Shaping a minibinder for a NifU family protein

How can a binder grip a largely helical surface where oily side chains lie beside charged and polar ones? Covering the oily groups releases water, but burying a polar group is costly unless it finds a partner. That is the problem this site on a NifU family protein from Chloroflexota poses for an 86-residue helical minibinder.

Target sequence: MNDLYERVDKALDEIRPYIHSHAGDVNIVDVSEDGVVKIQMVGTCHGCPMSMLTLRLGIERILIDKVEGVTSVISIRPDEIDFDEIESPNAATS

Starting binder: SPRIERKLMRAAAKAFRFFDVLAAGSDPEEARRIARELRRELEEIEREIEEELRENPSEEAKHAKSEVNFYRLMYKVGKERLRKMN

Modelled complex:
């Protein structure tokens, strides 16, 4: 567990220069034994929702490729609910 | 510019497909073909973005430059994986 966290953090260091130029920074919230990595994207560019989605998905691909044991990446914002529950059809957005 | 946005969407799709083919591991020739096409598309997009920045340095153009740089990172990571498969 500690070893997986450290390897994920090291891989993110290679990505951070690209994140810093536009999104601010990325923090690891949690790394589960199943390989689910929870991250929080922080910064001043919250007016770029499409770029943030594409960025998260790209980070997921990179981490799965570079870090054995990573299966998926979830982005968590302070004011958002878990995206795994998308059954709410009203005002719900993905 | 709508033209640059469309090309970025195509490049994104190709980058993700590149990683899908790499993960499957069964067709390195397809992976190499996608890598070459992706590289050419990214170079073309970058030239167009630089031209737009010179003519009209908008927030949209700056955002496009950041986006293309991220796809170049994906390309670089994927190509390194491809070399290890040989």
């Amino acid at each position: 567990m500690n070893d997986l966290y450290e390897r994920v953090d090291k891989a993110l260091d290679e990505i951070r220069p690209y994140i810093h130029s536009h999104a601010g920074d990325v923090n690891i919230v949690d790394v589960s034994e199943d390989g689910v990595v929870k991250i929080q994207m922080v910064g001043t560019c919250h007016g770029c929702p499409m770029s943030m989605l594409t960025l998260r998905l790209g980070i997921e691909r990179i981490l799965i490729d570079k870090v054995e044991g990573v299966t998926s990446v979830i982005s968590i914002r302070p004011d958002e609910i878990d995206f795994d529950e998308i059954e709410s059809p009203n005002a719900a957005t993905s | 510019s709508p033209r640059i946005e469309r090309k970025l969407m195509r490049a994104a799709a190709k980058a993700f497909r590149f990683f899908d083919v790499l993960a499957a591991g069964s067709d390195p020739e397809e992976a190499r073909r996608i890598a070459r096409e992706l590289r050419r598309e990214l170079e073309e997009i970058e030239r167009e973005i630089e031209e737009e920045l010179r003519e009209n340095p908008s927030e949209e153009a700056k955002h496009a430059k950041s986006e293309v740089n991220f796809y170049r990172l994906m390309y670089k990571v994927g190509k390194e994986r491809l070399r290890k498969m040989n």

All structures and binding effects here are computed rather than measured, and they may be mistaken. Substitutions are always in the binder, and each mutant is compared with the template, the best design so far.

Problem: What does Phe70Leu + Met74Ala do in helix 3?

Solution: The mutant is predicted to bind worse. Binder Phe70 lies against target Leu55, Gly58, Ile59 and Ile62, and binder Met74 also covers Gly58 and Ile62. The mutant cannot be placed reliably. Smaller side chains probably leave this nonpolar patch underfilled, though their separate effects are unknown.

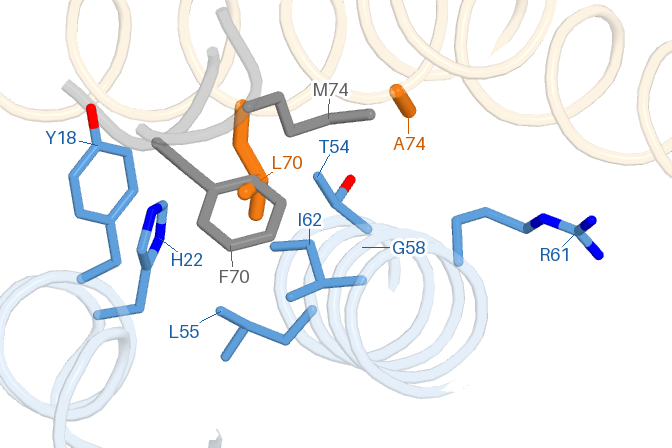
Phe70Leu + Met74Ala near target Leu55, Gly58 and Ile62, with old side chains gray, new ones orange and target residues blue. Only one of the repeated predictions is pictured each time, with dashes for its possible hydrogen bonds; some don't hold up in repeat predictions, and the text doesn't count them.

Problem: How does His63Leu + Tyr71Gly fare in the same helix?

Solution: It is expected to reduce affinity. Binder His63 touches target Cys48, and binder Tyr71 rests on target Thr54, but the mutant has no dependable bound structure. Glycine removes a side chain and tends to loosen helices, while leucine gives up a polar ring. Either could matter.

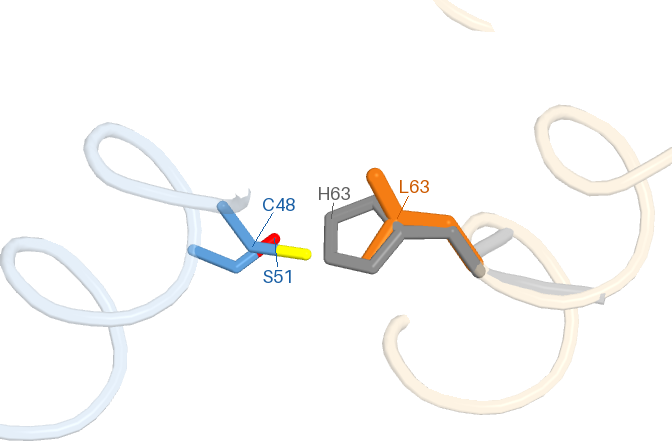
His63Leu laid onto the template's pose, near target Cys48 and Ser51.

Problem: What follows from Leu73Ile, an exchange of isomers in helix 3?

Solution: This mutant is predicted to bind worse. Binder Leu73 nestles among target Ile15, Tyr18 and Ile62, and with isoleucine the binding position becomes uncertain. Both are hydrophobic, so shape is the likely cause: isoleucine branches next to the backbone.

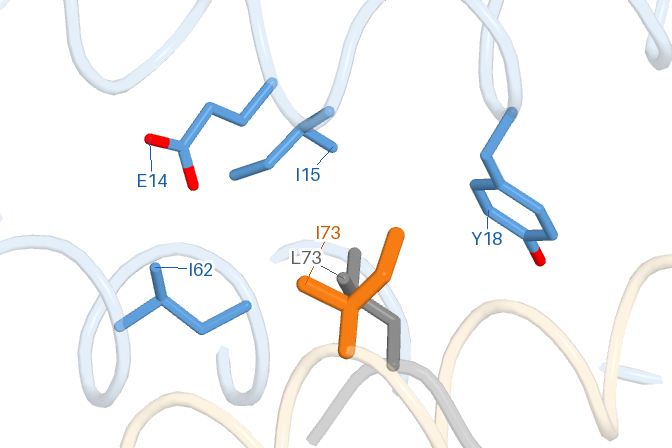
Leu73Ile beside target Ile15, Tyr18 and Ile62.

Problem: What happens with Phe19Arg in helix 1?

Solution: The substitution is expected to reduce affinity. Binder Phe19 leans on target Arg61, and no convincing complex emerges for the mutant. An aromatic ring is a good neighbor for arginine, whereas a second positive charge may repel it.

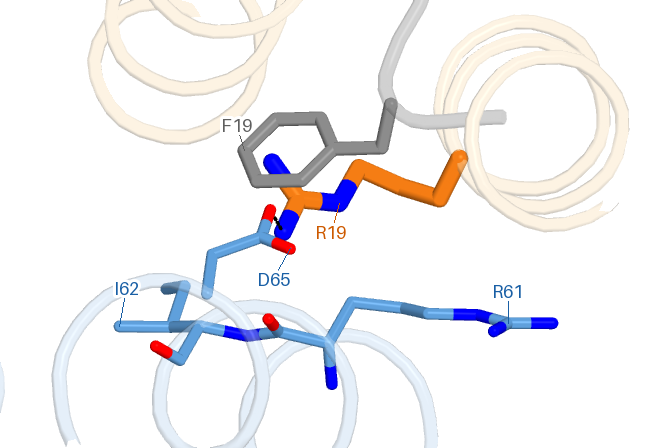
Phe19Arg beside target Arg61, Ile62 and Asp65.

Problem: What comes of Asp20Glu + Phe70His, spanning helices 1 and 3?

Solution: The mutant is predicted to bind worse, and its placement is unresolved. In the template, Asp20 forms a salt bridge with target Arg61, while Phe70 covers the target's nonpolar patch. Glutamate lengthens the acid and histidine makes the ring polar, so either could disturb the fit.

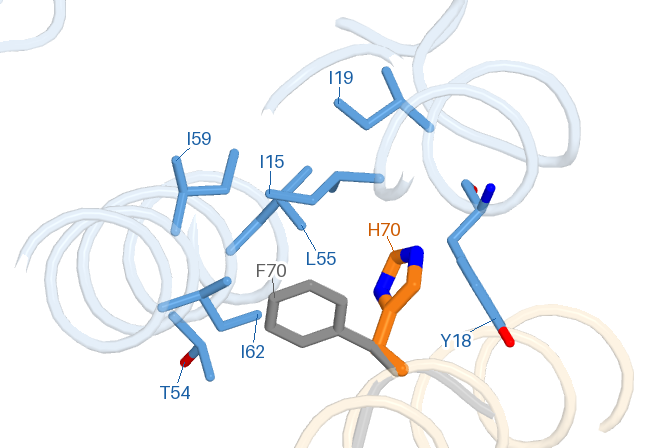
Phe70His overlaid on the template's pose, among target Leu55, Ile59 and Ile62.

Problem: How does Ser66Leu + Val77His in helix 3 compare?

Solution: Predicted affinity is about the same, and the template stays. Leucine touches target His22, as serine does. Histidine keeps valine's contacts with target Ile62 and Lys66 and adds a hydrogen bond to target Glu14. An extra hydrogen bond need not pay, perhaps because it replaces bonds to water.

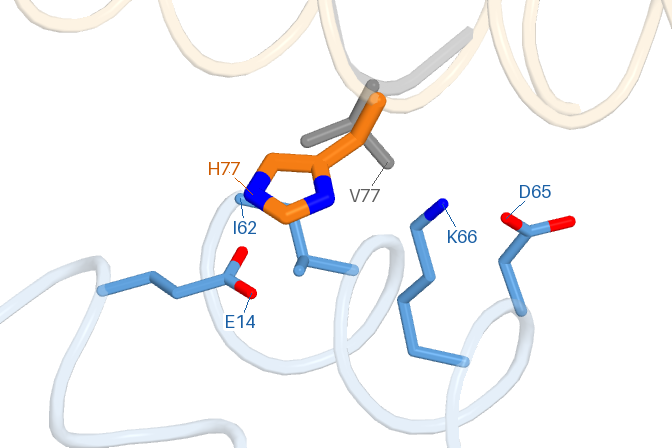
Val77His near target Glu14, Ile62 and Lys66.

Problem: What is the effect of Asp20Glu + Met74Tyr?

Solution: The pair is expected to reduce affinity, and it yields no trustworthy pose. Binder Met74 fits against target Gly58 and Ile62, where a rigid tyrosine may be too bulky. The longer acid might also strain the salt bridge to target Arg61, but neither substitution is tested alone.

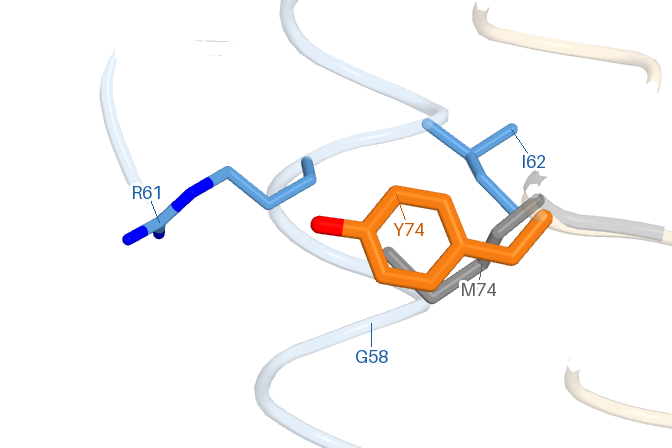
Met74Tyr laid onto the template's pose, near target Gly58, Arg61 and Ile62.

Problem: What does Phe70His do by itself?

Solution: This mutant is predicted to bind worse, so the substitution is unfavorable even without Asp20Glu. Its new contacts cannot be established. Target Leu55, Ile59 and Ile62 offer no side-chain hydrogen bonds, which suggests that histidine would shed water with little compensation.

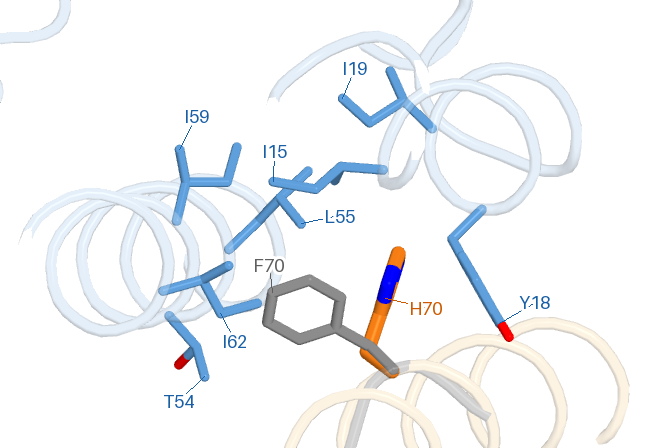
Phe70His superimposed on the template's pose, with target Leu55, Ile59 and Ile62.

Problem: How does Arg81Lys fare near the end of helix 3?

Solution: It is expected to leave affinity essentially unchanged and is not kept. Both side chains lie against target Asp65 and form a salt bridge with it. The positive charge seems to matter more than the group carrying it.

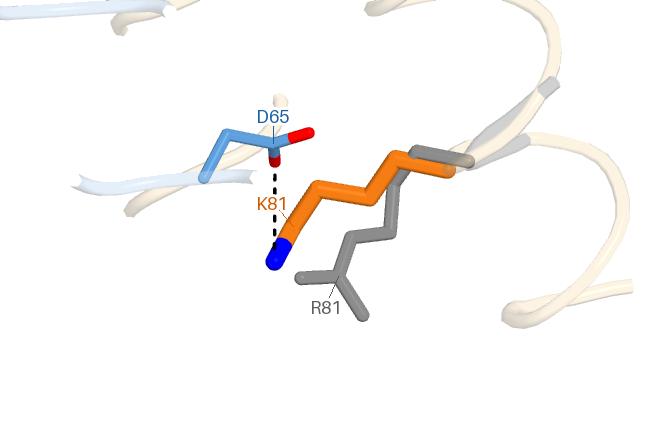
Arg81Lys beside target Asp65.

Problem: What results from Phe16Ser + Leu73Arg, in helices 1 and 3?

Solution: The mutant is predicted to bind worse, with no clear docking position. Binder Phe16 spreads over target Thr54, Leu57, Gly58 and Arg61, a surface too broad for serine. Arginine would bring charge toward target Ile15 and Ile62. Both plausibly spoil nonpolar packing.

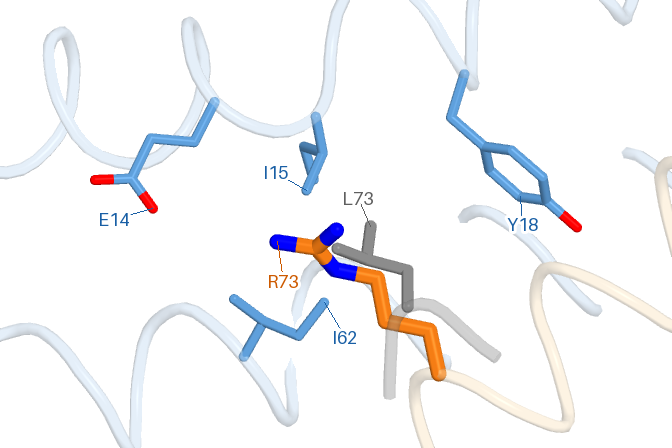
Leu73Arg near target Glu14, Ile15, Tyr18 and Ile62.

Problem: What does Ser66Pro do in helix 3?

Solution: It is expected to enhance affinity, and this mutant becomes the template. Proline keeps serine's contact with target His22 and also reaches target Ser21, while binder Tyr71 leaves target Thr54. Proline often disrupts helices, but its compact ring may fit this particular arrangement of the interface.

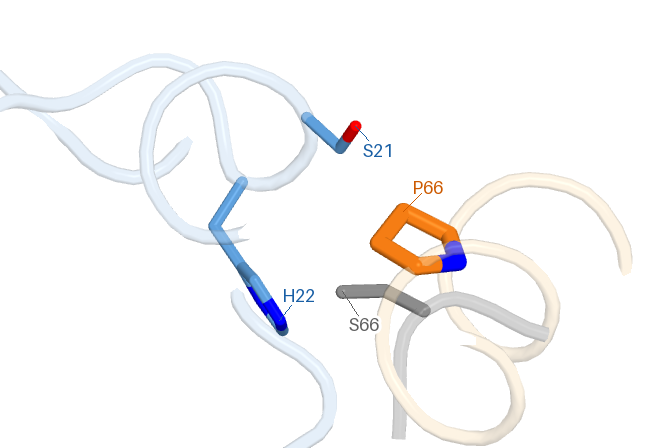
Ser66Pro beside target Ser21 and His22.

Problem: How does this template respond to Tyr71His?

Solution: The mutant is predicted to bind worse. Tyrosine now rests on target Met50, whereas histidine touches target Thr54. Binder Met9 gains contact with Met50, but binder Glu67 and Phe70 lose it, and binder His63 parts from target Pro49. The smaller ring may loosen packing across this region.

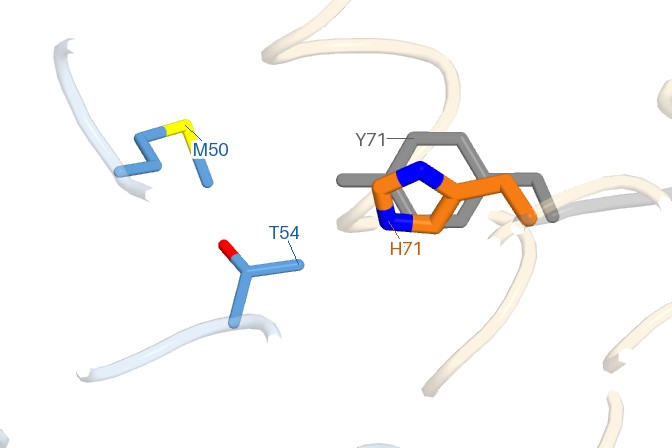
Tyr71His near target Met50 and Thr54.

Problem: What happens with Ile49Val + Pro66Ser, in helices 2 and 3?

Solution: The pair is expected to reduce affinity. Binder position 49 makes no lasting target contact with either residue. Serine still touches target Ser21 and His22 and adds a hydrogen bond to Ser21. However, binder His63 loses target Pro49, and binder Val77 trades target Lys66 for Asp65. The result fits the earlier preference for proline, although valine may contribute.

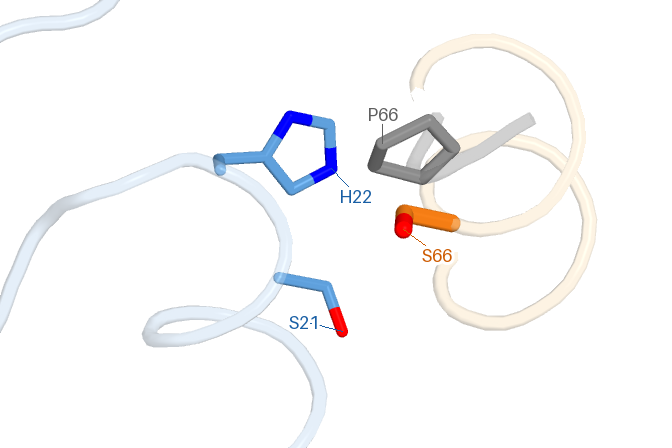
Pro66Ser beside target Ser21 and His22.

Problem: What comes of Phe16Lys + Ala64Phe?

Solution: This mutant is predicted to bind far worse and cannot be positioned with confidence. Lysine replaces the ring lying on target Leu57 and Arg61, risking repulsion from the latter. Binder Ala64 only grazes target Pro49, and phenylalanine could crowd that spot. The two effects cannot be separated.

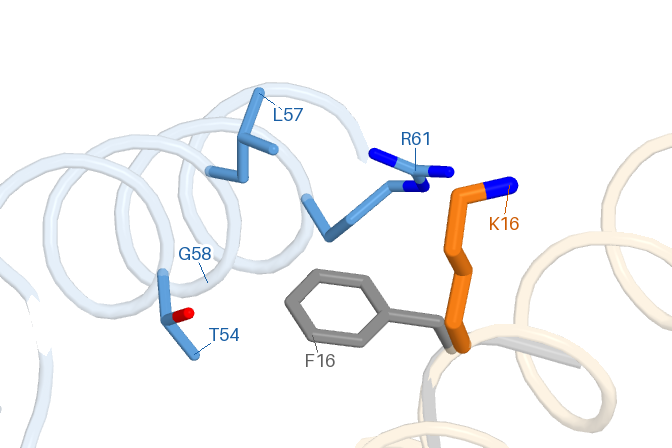
Phe16Lys laid onto the template's pose, near target Thr54, Leu57, Gly58 and Arg61.

Problem: How does Glu67Asp + Leu73Phe in helix 3 compare?

Solution: The mutant is predicted to bind better, and both substitutions are carried forward. Glutamate lies against target Pro49 and Met50, while the shorter aspartate hydrogen-bonds to target His22 and Ser51. Phenylalanine keeps leucine's contacts with target Tyr18 and Ile62, though not Ile15.

The neighbors adjust too. Binder Phe70 and Tyr71 leave target Met50, the former gaining target Tyr18 and the latter a hydrogen bond to target Thr54. Binder Met9 picks up Met50, and binder His63 loses Pro49. The benefit could come from the polar bonds, the larger ring or both.

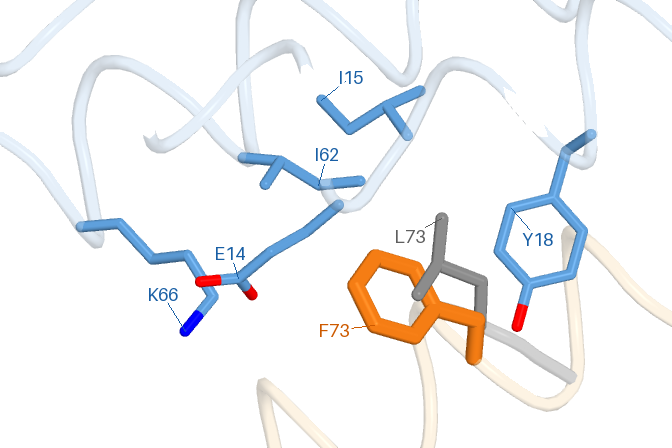
Leu73Phe among target Glu14, Ile15, Tyr18 and Ile62.

Problem: What does Ile45Leu + Pro66Ser do in helices 2 and 3?

Solution: It is expected to enhance affinity, giving a new template. Neither residue at binder position 45 steadily touches the target. Serine exchanges proline's contacts with target Ser21 and His22 for a hydrogen bond to the backbone of target Tyr18. Binder His63 gains target His22 and binder Phe70 gains target Ile15, while a backbone hydrogen bond between binder Phe16 and target Arg61 disappears.

Serine may suit the interface differently now that binder Asp67 and Phe73 are present. Leucine could also help by steadying helix 2, so neither substitution earns sole credit.

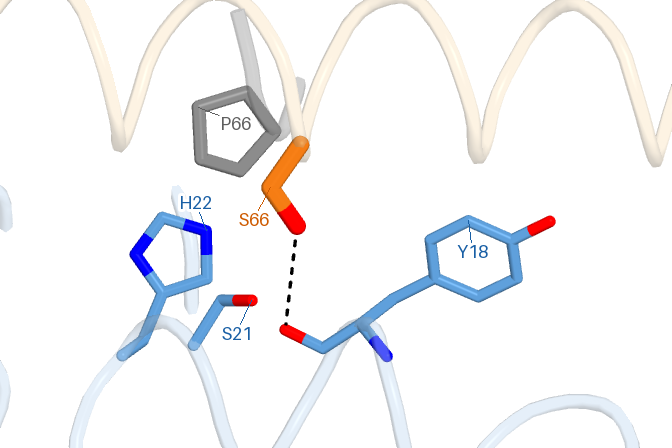
Pro66Ser near target Tyr18, Ser21 and His22.

Problem: What is the effect of Lys76Arg in helix 3?

Solution: The mutant is predicted to bind about as well, so the template stands. Lysine has no persistent target contact, and arginine merely brushes target Tyr18, probably too lightly to matter.

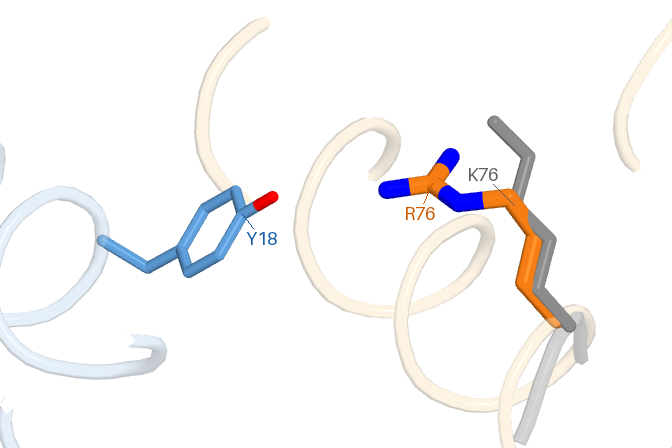
Lys76Arg near target Tyr18.

The best design overall carries Ile45Leu + Glu67Asp + Leu73Phe, with position 66 back at serine. It is predicted to bind far better than the starting binder, and its interface is modelled with confidence.

Final binder: SPRIERKLMRAAAKAFRFFDVLAAGSDPEEARRIARELRRELEELEREIEEELRENPSEEAKHAKSDVNFYRFMYKVGKERLRKMN

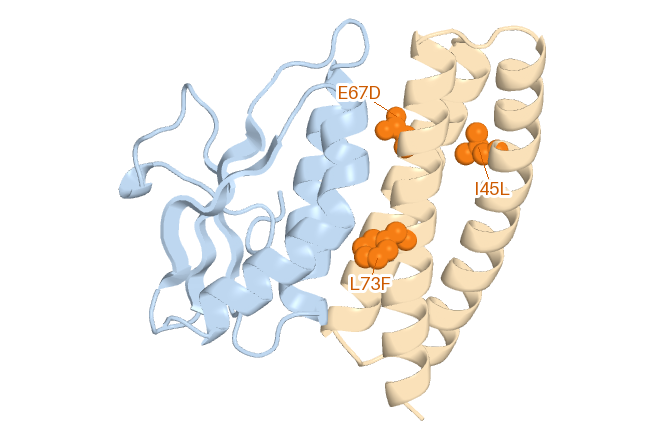
The final complex, with the target pale blue, the binder pale orange and side chains that differ from the start as orange spheres.

What, then, does this target want? The predictions favor a nonpolar center, with binder Phe16, Phe70 and Met74 gathered around target Gly58, and binder Phe73 against target Tyr18 and Ile62. The support for Phe70 is direct, while that for the others comes from paired substitutions.

Around this center, they favor matched partners. Binder Phe19 and Asp20 offer a ring and an acid to target Arg61, and arginine or lysine at binder position 81 pairs with target Asp65. Binder Asp67 hydrogen-bonds to target His22 and Ser51, and binder Tyr71 to target Thr54. Whether serine or proline suits binder position 66 appears to depend on the other residues present.

The predictions disfavor histidine at binder positions 70 and 71, arginine at 19 and isoleucine at 73. Less directly, they argue against shrinking the central side chains or giving them a charge.